# Designing a minibinder against a Nocardia DUF4254 protein

The target is a DUF4254 domain-containing protein from Nocardia, and the sequence used may be just one domain of it.

Target sequence: MREMIVRTADYRSRPTLPGWRELSAAFRGAAGCQPGEHLVLRWAHALAHLHRTRITWPTEQTRIDSRRGELRTLIDDWVTVHIQPRQPWSRTTGYGQAVDDMAVAHVAAEIVLSAEHTADELHRAWSHVGYLATCWADLVTEAVDGQRTLPPRPLDHGLATEEPK

The starting design was a minibinder of 65 residues.

Starting sequence: MSKSERYEELIKPMLKKFIHAFKSGKDNGERNYISSQYIVDIIAENRDDFSPETKDLYDELKKLL

The site is mostly helical. Binder helix 1 lay against target L113, A119, D120, L122 and H123, beside the loop from A115 to H117. Helix 2 met target W20, R21, S24, H106 and the stretch from V129 to D138, and both helices reached target W126.

All structures and binding effects described here, however plausible, were computed rather than measured. Each variant was built on the best design so far, called the reference, and compared with it. Changes are always to the binder.

## The central aromatic patch and its edge

The first variant combined K17→Q in helix 1 with Y38→V in helix 2, and predicted affinity fell sharply. Binder K17 had formed a salt bridge with target D120. Binder Y38 had rested among target W20, S24, W126, V129 and A133 while hydrogen bonding to H106. Without them, no reliable bound arrangement emerged, and the loss could not be assigned to either change.

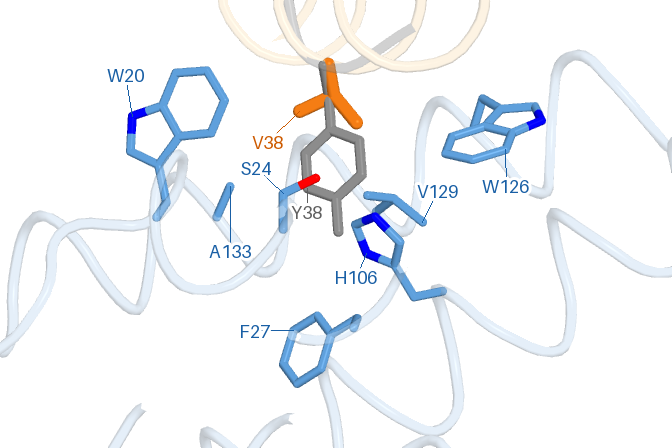
Y38→V near target W20, H106 and W126, with the old side chain in gray, the new one in orange and target residues in blue. In every panel, a dashed line is a polar contact in that particular model; the text counts only contacts that most of the models share.

Y38→Q alone was also predicted to impair binding severely, and again the binder could not be placed with confidence. Glutamine can form hydrogen bonds but has no broad, flat ring. Tyrosine probably suited this spot because it both filled the space beside the target tryptophans and reached H106.

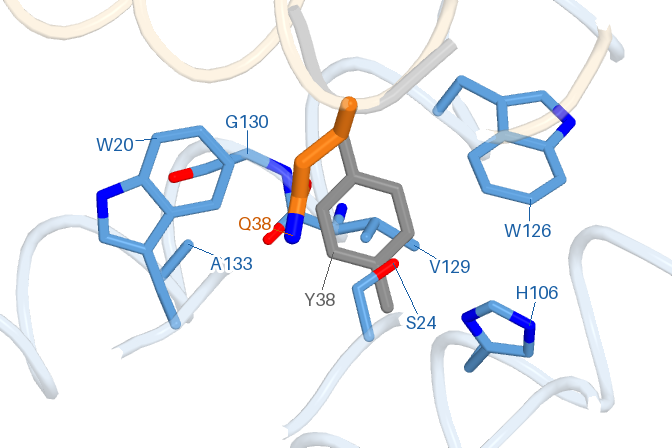
Y38→Q among target W20, S24, H106, W126, V129 and A133.

## Helix 1 along target L113 to W126

With I11→A, predicted affinity decreased. The isoleucine had packed against target L113, whereas alanine made no lasting contact. A new salt bridge from binder R6 to target E116 and packing of binder L10 on target L122 apparently did not compensate for the missing hydrophobic bulk.

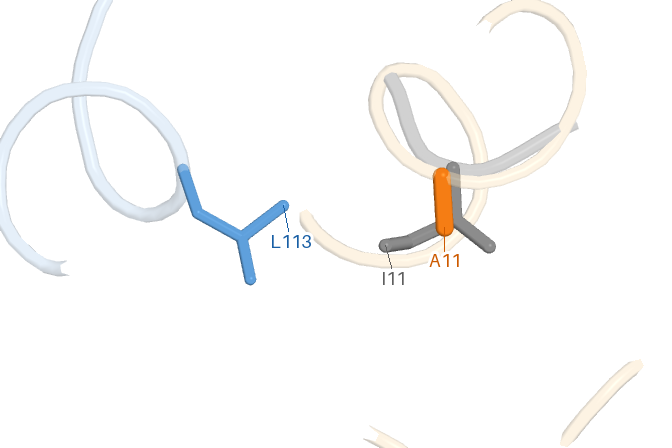
I11→A beside target L113.

L10→M was predicted to improve binding. The leucine had only grazed target L113, A115, H117 and L122, while methionine settled against A115, E116 and L122. Its longer, more flexible chain probably reached farther into the junction of loop and helix. This variant became the reference.

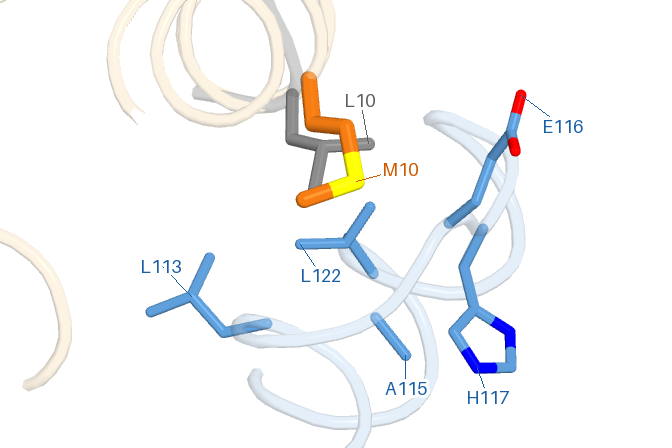
L10→M with target L113, A115, E116, H117 and L122.

The change F18→H was computed to be strongly unfavorable. Phenylalanine had lain against target H123 and W126, but the smaller, more polar histidine held no stable contact. Binder M10 also lost target A115, and binder P13 and K17 lost A119. Despite some new packing elsewhere, this suggested that the nonpolar ring had helped seat the whole helix.

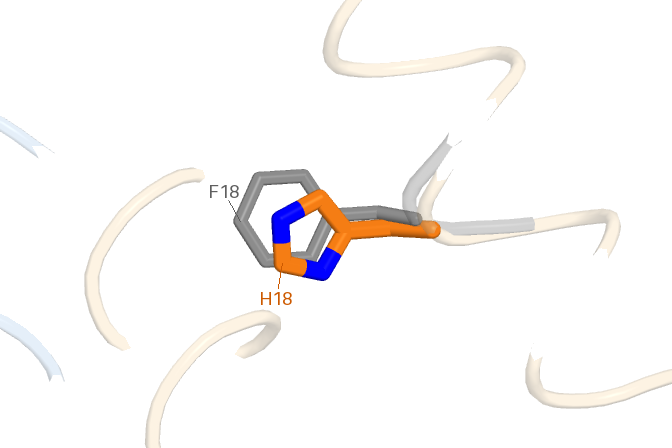
F18→H, with the old binder superimposed on the new pose and no target residue near enough to draw.

Y7→F left predicted affinity essentially unchanged. Both rings packed on target L113, so the tyrosine hydroxyl appeared to contribute little. The reference kept Y7.

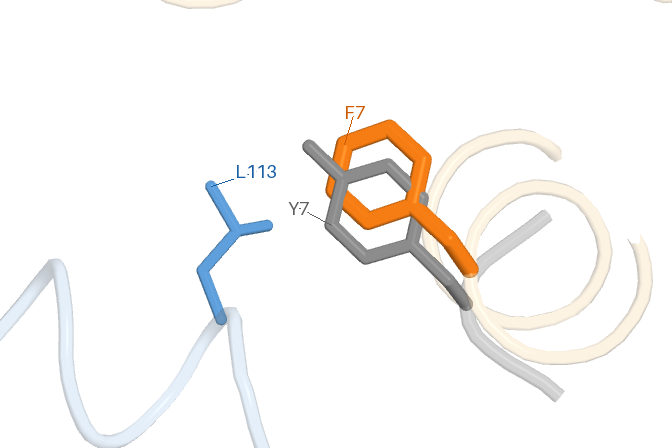
Y7→F beside target L113.

I11→L was expected to hurt binding. Leucine barely reached target L113, although binder M14 gained contact with target W126. Leucine matches isoleucine in size but branches farther from the backbone, so this result and the alanine one suggested that position 11 needed shape as well as bulk.

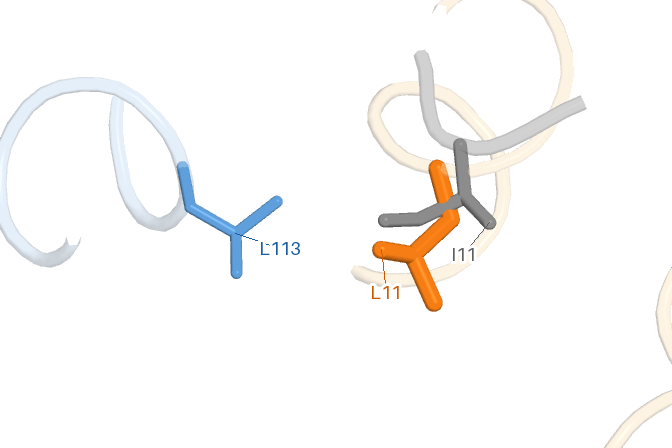
I11→L beside target L113.

## Helix 2 near target W20 and R21

Predicted affinity fell steeply with I34→L. Isoleucine had packed on target W20, A133 and T134, and leucine kept W20 and T134 but lost A133. Binder S35 gained a hydrogen bond to the backbone of target S127, and binder E30 no longer sat close to the like charge of target D138. A poorer fit was plausible, but these contacts did not explain so large a loss.

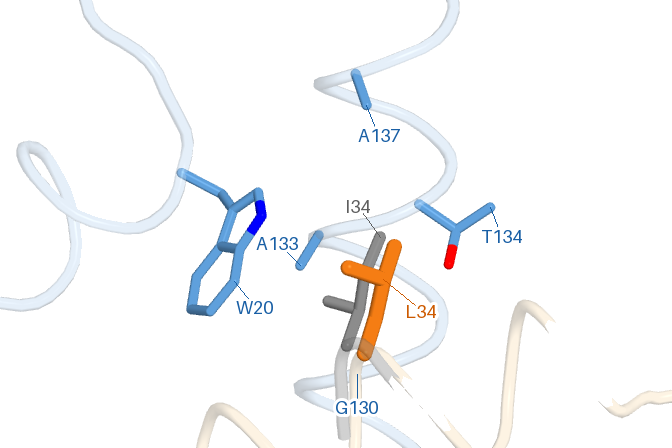
I34→L with target W20, G130, A133, T134 and A137.

Pairing P13→W in helix 1 with D41→F in helix 2 caused a large decrease in predicted affinity. Binder P13 had touched target A119, and binder D41 had formed a salt bridge with target R21. The variant had no dependable pose. Crowding by either ring, or loss of the charge pair, could have been responsible.

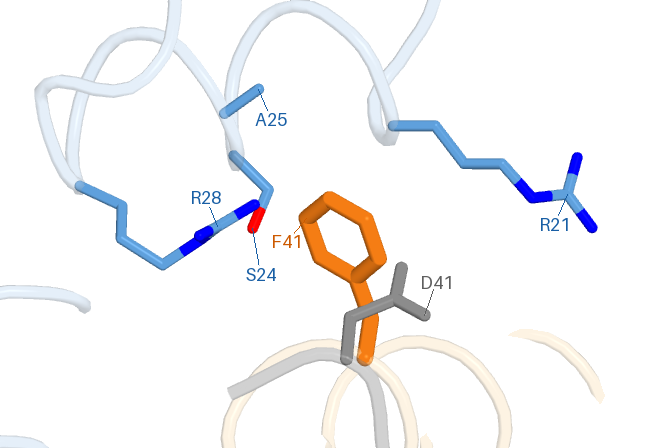
D41→F near target R21, S24, A25 and R28.

R31→K together with D41→S was predicted to impair binding. Lysine did not maintain the arginine's packing on target Y131, perhaps because it lacks a flat guanidinium group. Serine gave up the R21 salt bridge and only brushed target S24 and R28. Binder Q37 switched from packing on R21 to hydrogen bonding with it, and binder I42 reached R28. The separate cost of each change remained unknown.

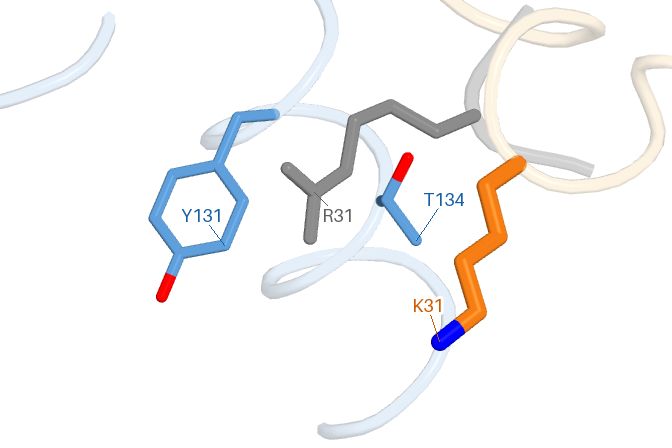
R31→K near target Y131 and T134.

Q37→E was computed to be unfavorable. Glutamine had packed on target W20 and R21, and glutamate kept W20 while forming a salt bridge with R21. The contacts alone did not account for the decline. One possibility was that a second acid added little where binder D41 already engaged R21, yet still cost energy to strip of water.

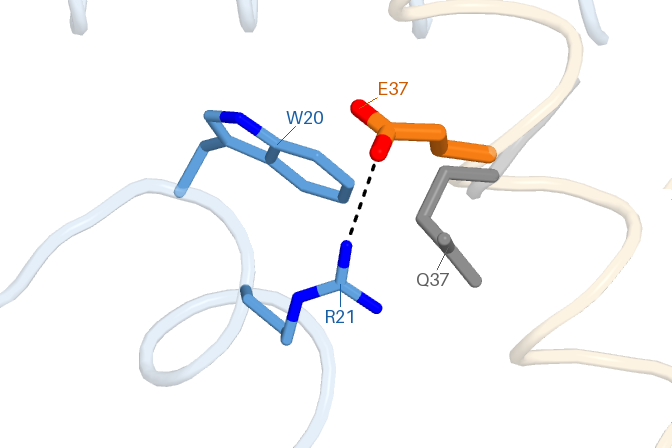
Q37→E with target W20 and R21.

## Around target H123

The K17→H variant showed a steep fall in predicted affinity. Lysine had packed on target A119, D120 and H123 and paired with the charge of D120. Histidine, shorter and mostly neutral, touched only H123, to which it hydrogen bonded. Binder M10, P13 and F18 lost contacts too, suggesting that lysine's reach and charge had held helix 1 in place.

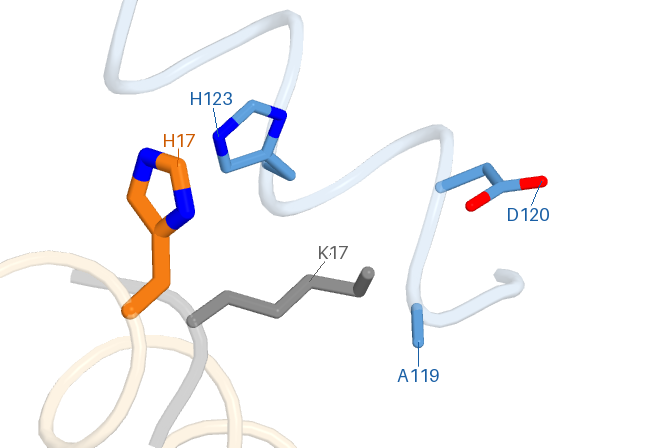
K17→H with target A119, D120 and H123.

Next door, F18→E was expected to hurt, though less than histidine had at that position. Glutamate packed on and hydrogen bonded to target H123 but lost W126. Binder M14 and I42 gained contacts, while M10, I11 and K17 each lost some. Both replacements for F18 thus pointed to the value of a nonpolar ring against W126.

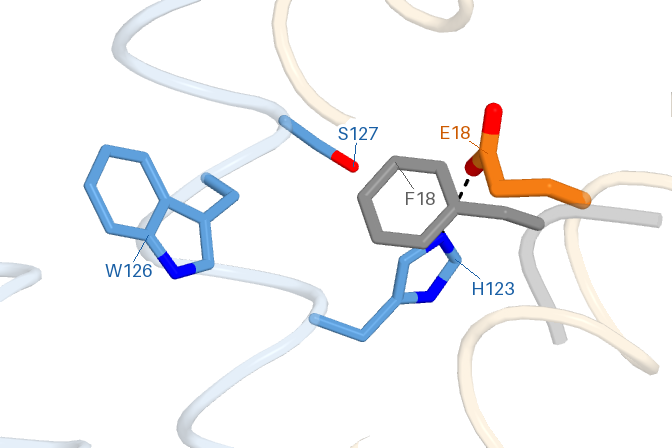
F18→E with target H123, W126 and S127.

## The charged borders of helix 2

Predicted affinity decreased with Q37→I. Isoleucine still packed on target W20 and R21, but binder I34 lost its contact with target A133. The branched side chain may have nudged the helix. Neither an acid nor a hydrophobic residue had matched neutral, polar glutamine here.

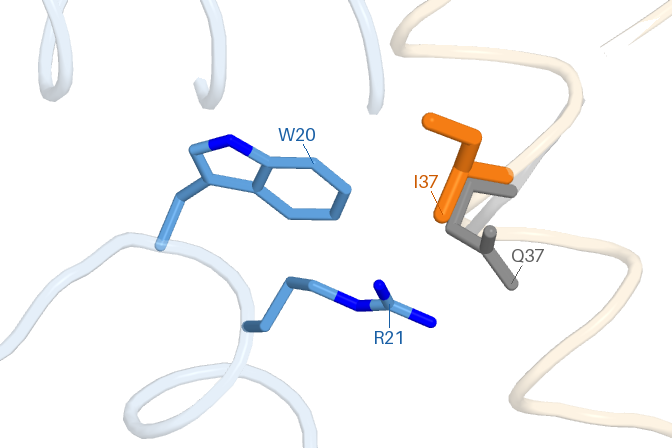
Q37→I with target W20 and R21.

The combination of Y7→R in helix 1 and D41→N was computed to be highly unfavorable. Arginine still lay against target L113, though it brought a charge to a nonpolar contact. Asparagine lost the salt bridge to target R21 and merely skimmed S24 and R28, while binder Q37 lost its packing on R21. Every variant lacking D41 had fared worse, but each also carried another change.

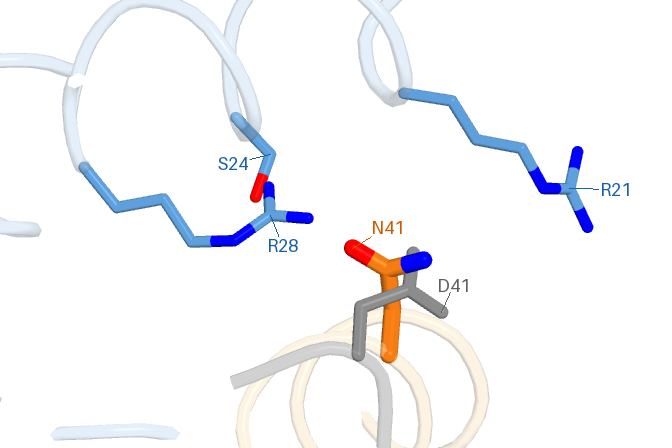
D41→N near target R21, S24 and R28.

With E30→R, predicted affinity rose. The glutamate had sat close to target D138, which is also negative, and arginine formed a salt bridge with it. Turning a likely repulsion into an attraction offered a simple explanation. R30 joined M10 in the new reference.

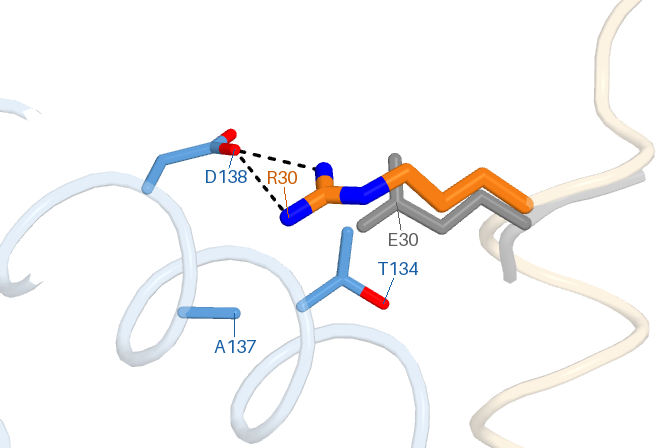
E30→R with target T134, A137 and D138.

## Hydrophobic surfaces and margins of both helices

P13→I combined with I34→L made no appreciable difference to predicted affinity. I13 packed on target L122 as well as A119, while L34 again lacked the A133 contact. Binder M14 gained target L113 and W126, and binder R30 gained T134, but binder K17 lost packing on D120 and Y38 lost A133.

I34→L had been very costly on its own. The extra packing in helix 1 may have offset that cost, or R30 may have altered it, so I13 could not be credited alone. Neither change was kept.

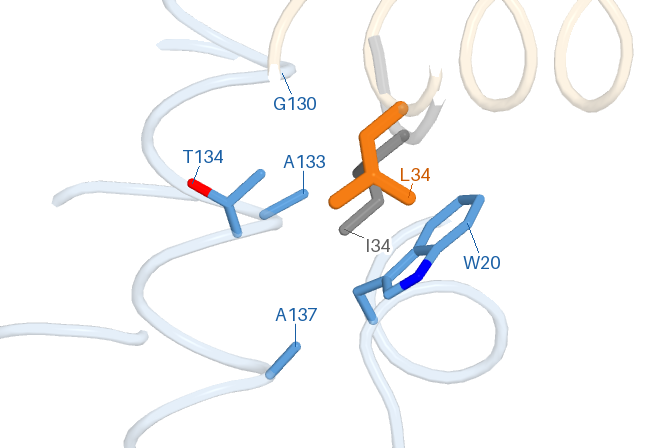
I34→L in the variant carrying P13→I, with target W20, G130, A133, T134 and A137.

R6→L and M14→L, both in helix 1, together increased predicted affinity. R6 had scarcely touched target E116, whereas L6 packed on S114 and A115. In the reference, M14 had packed only on target L122, but L14 also reached H123 and W126. Binder M10 additionally met target H117. The gain probably came from more continuous nonpolar packing, though the share of each change was unresolved. Both entered the reference.

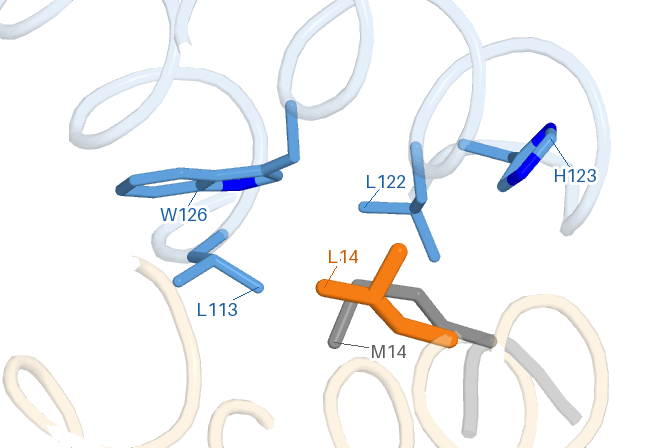
M14→L with target L113, L122, H123 and W126.

E45→D in helix 2 was predicted to be about neutral. Neither acid made a persistent contact with the target, so shortening the side chain presumably had little to disturb. E45 was retained.

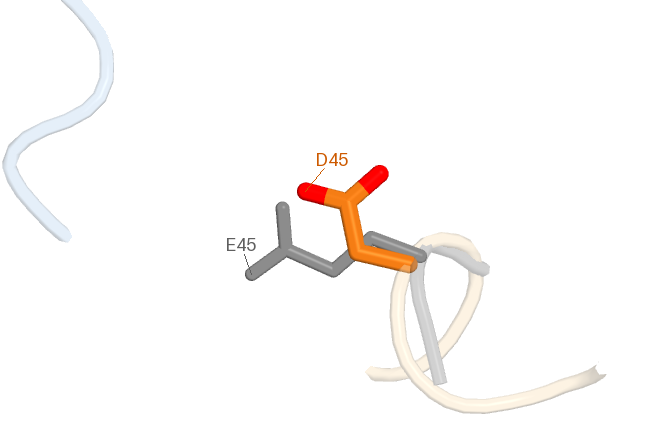
E45→D, with no target residue near enough to draw.

## What the target wants from a binder

The best design carried R6→L, L10→M, M14→L and E30→R. Its interface was modelled with confidence, and its predicted binding was far better than that of the start.

Final sequence: MSKSELYEEMIKPLLKKFIHAFKSGKDNGRRNYISSQYIVDIIAENRDDFSPETKDLYDELKKLL

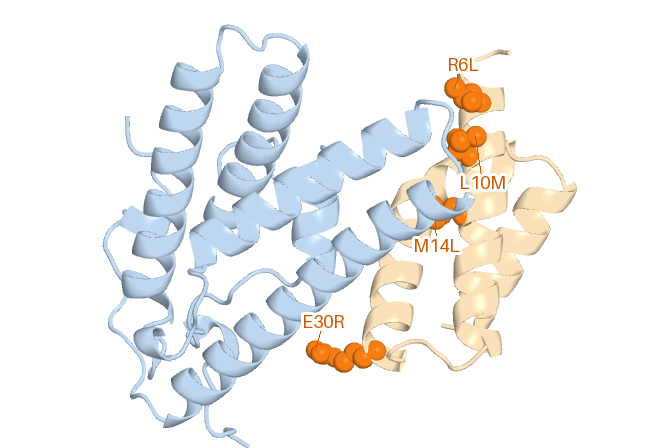
The final complex, with the target in pale blue, the binder in pale orange and side chains that differ from the start as orange spheres.

The predictions favor an aromatic center, with binder Y38 lying between target W20 and W126 and hydrogen bonding to H106, and binder F18 against H123 and W126. Binder I39 and I42 also covered W126 but were never varied. Along helix 1, they favor fitted hydrophobic side chains: methionine at 10, isoleucine at 11, leucines at 6 and 14 (tested only together), and tyrosine or phenylalanine at 7. On helix 2, isoleucine remains the safer choice at 34 and glutamine the preferred one at 37.

Around this core, the predictions favor complementary charges, with binder K17 facing target D120 and binder R30 facing D138. Binder D41 against target R21 and binder R31 against Y131 also seem worth keeping, although neither was changed alone. The computed results argue against losing the ring at 38, placing polar residues at 18, shortening K17 or setting an acid beside target D138. They also caution against assuming that any new salt bridge, or any swap between isoleucine and leucine, will be harmless.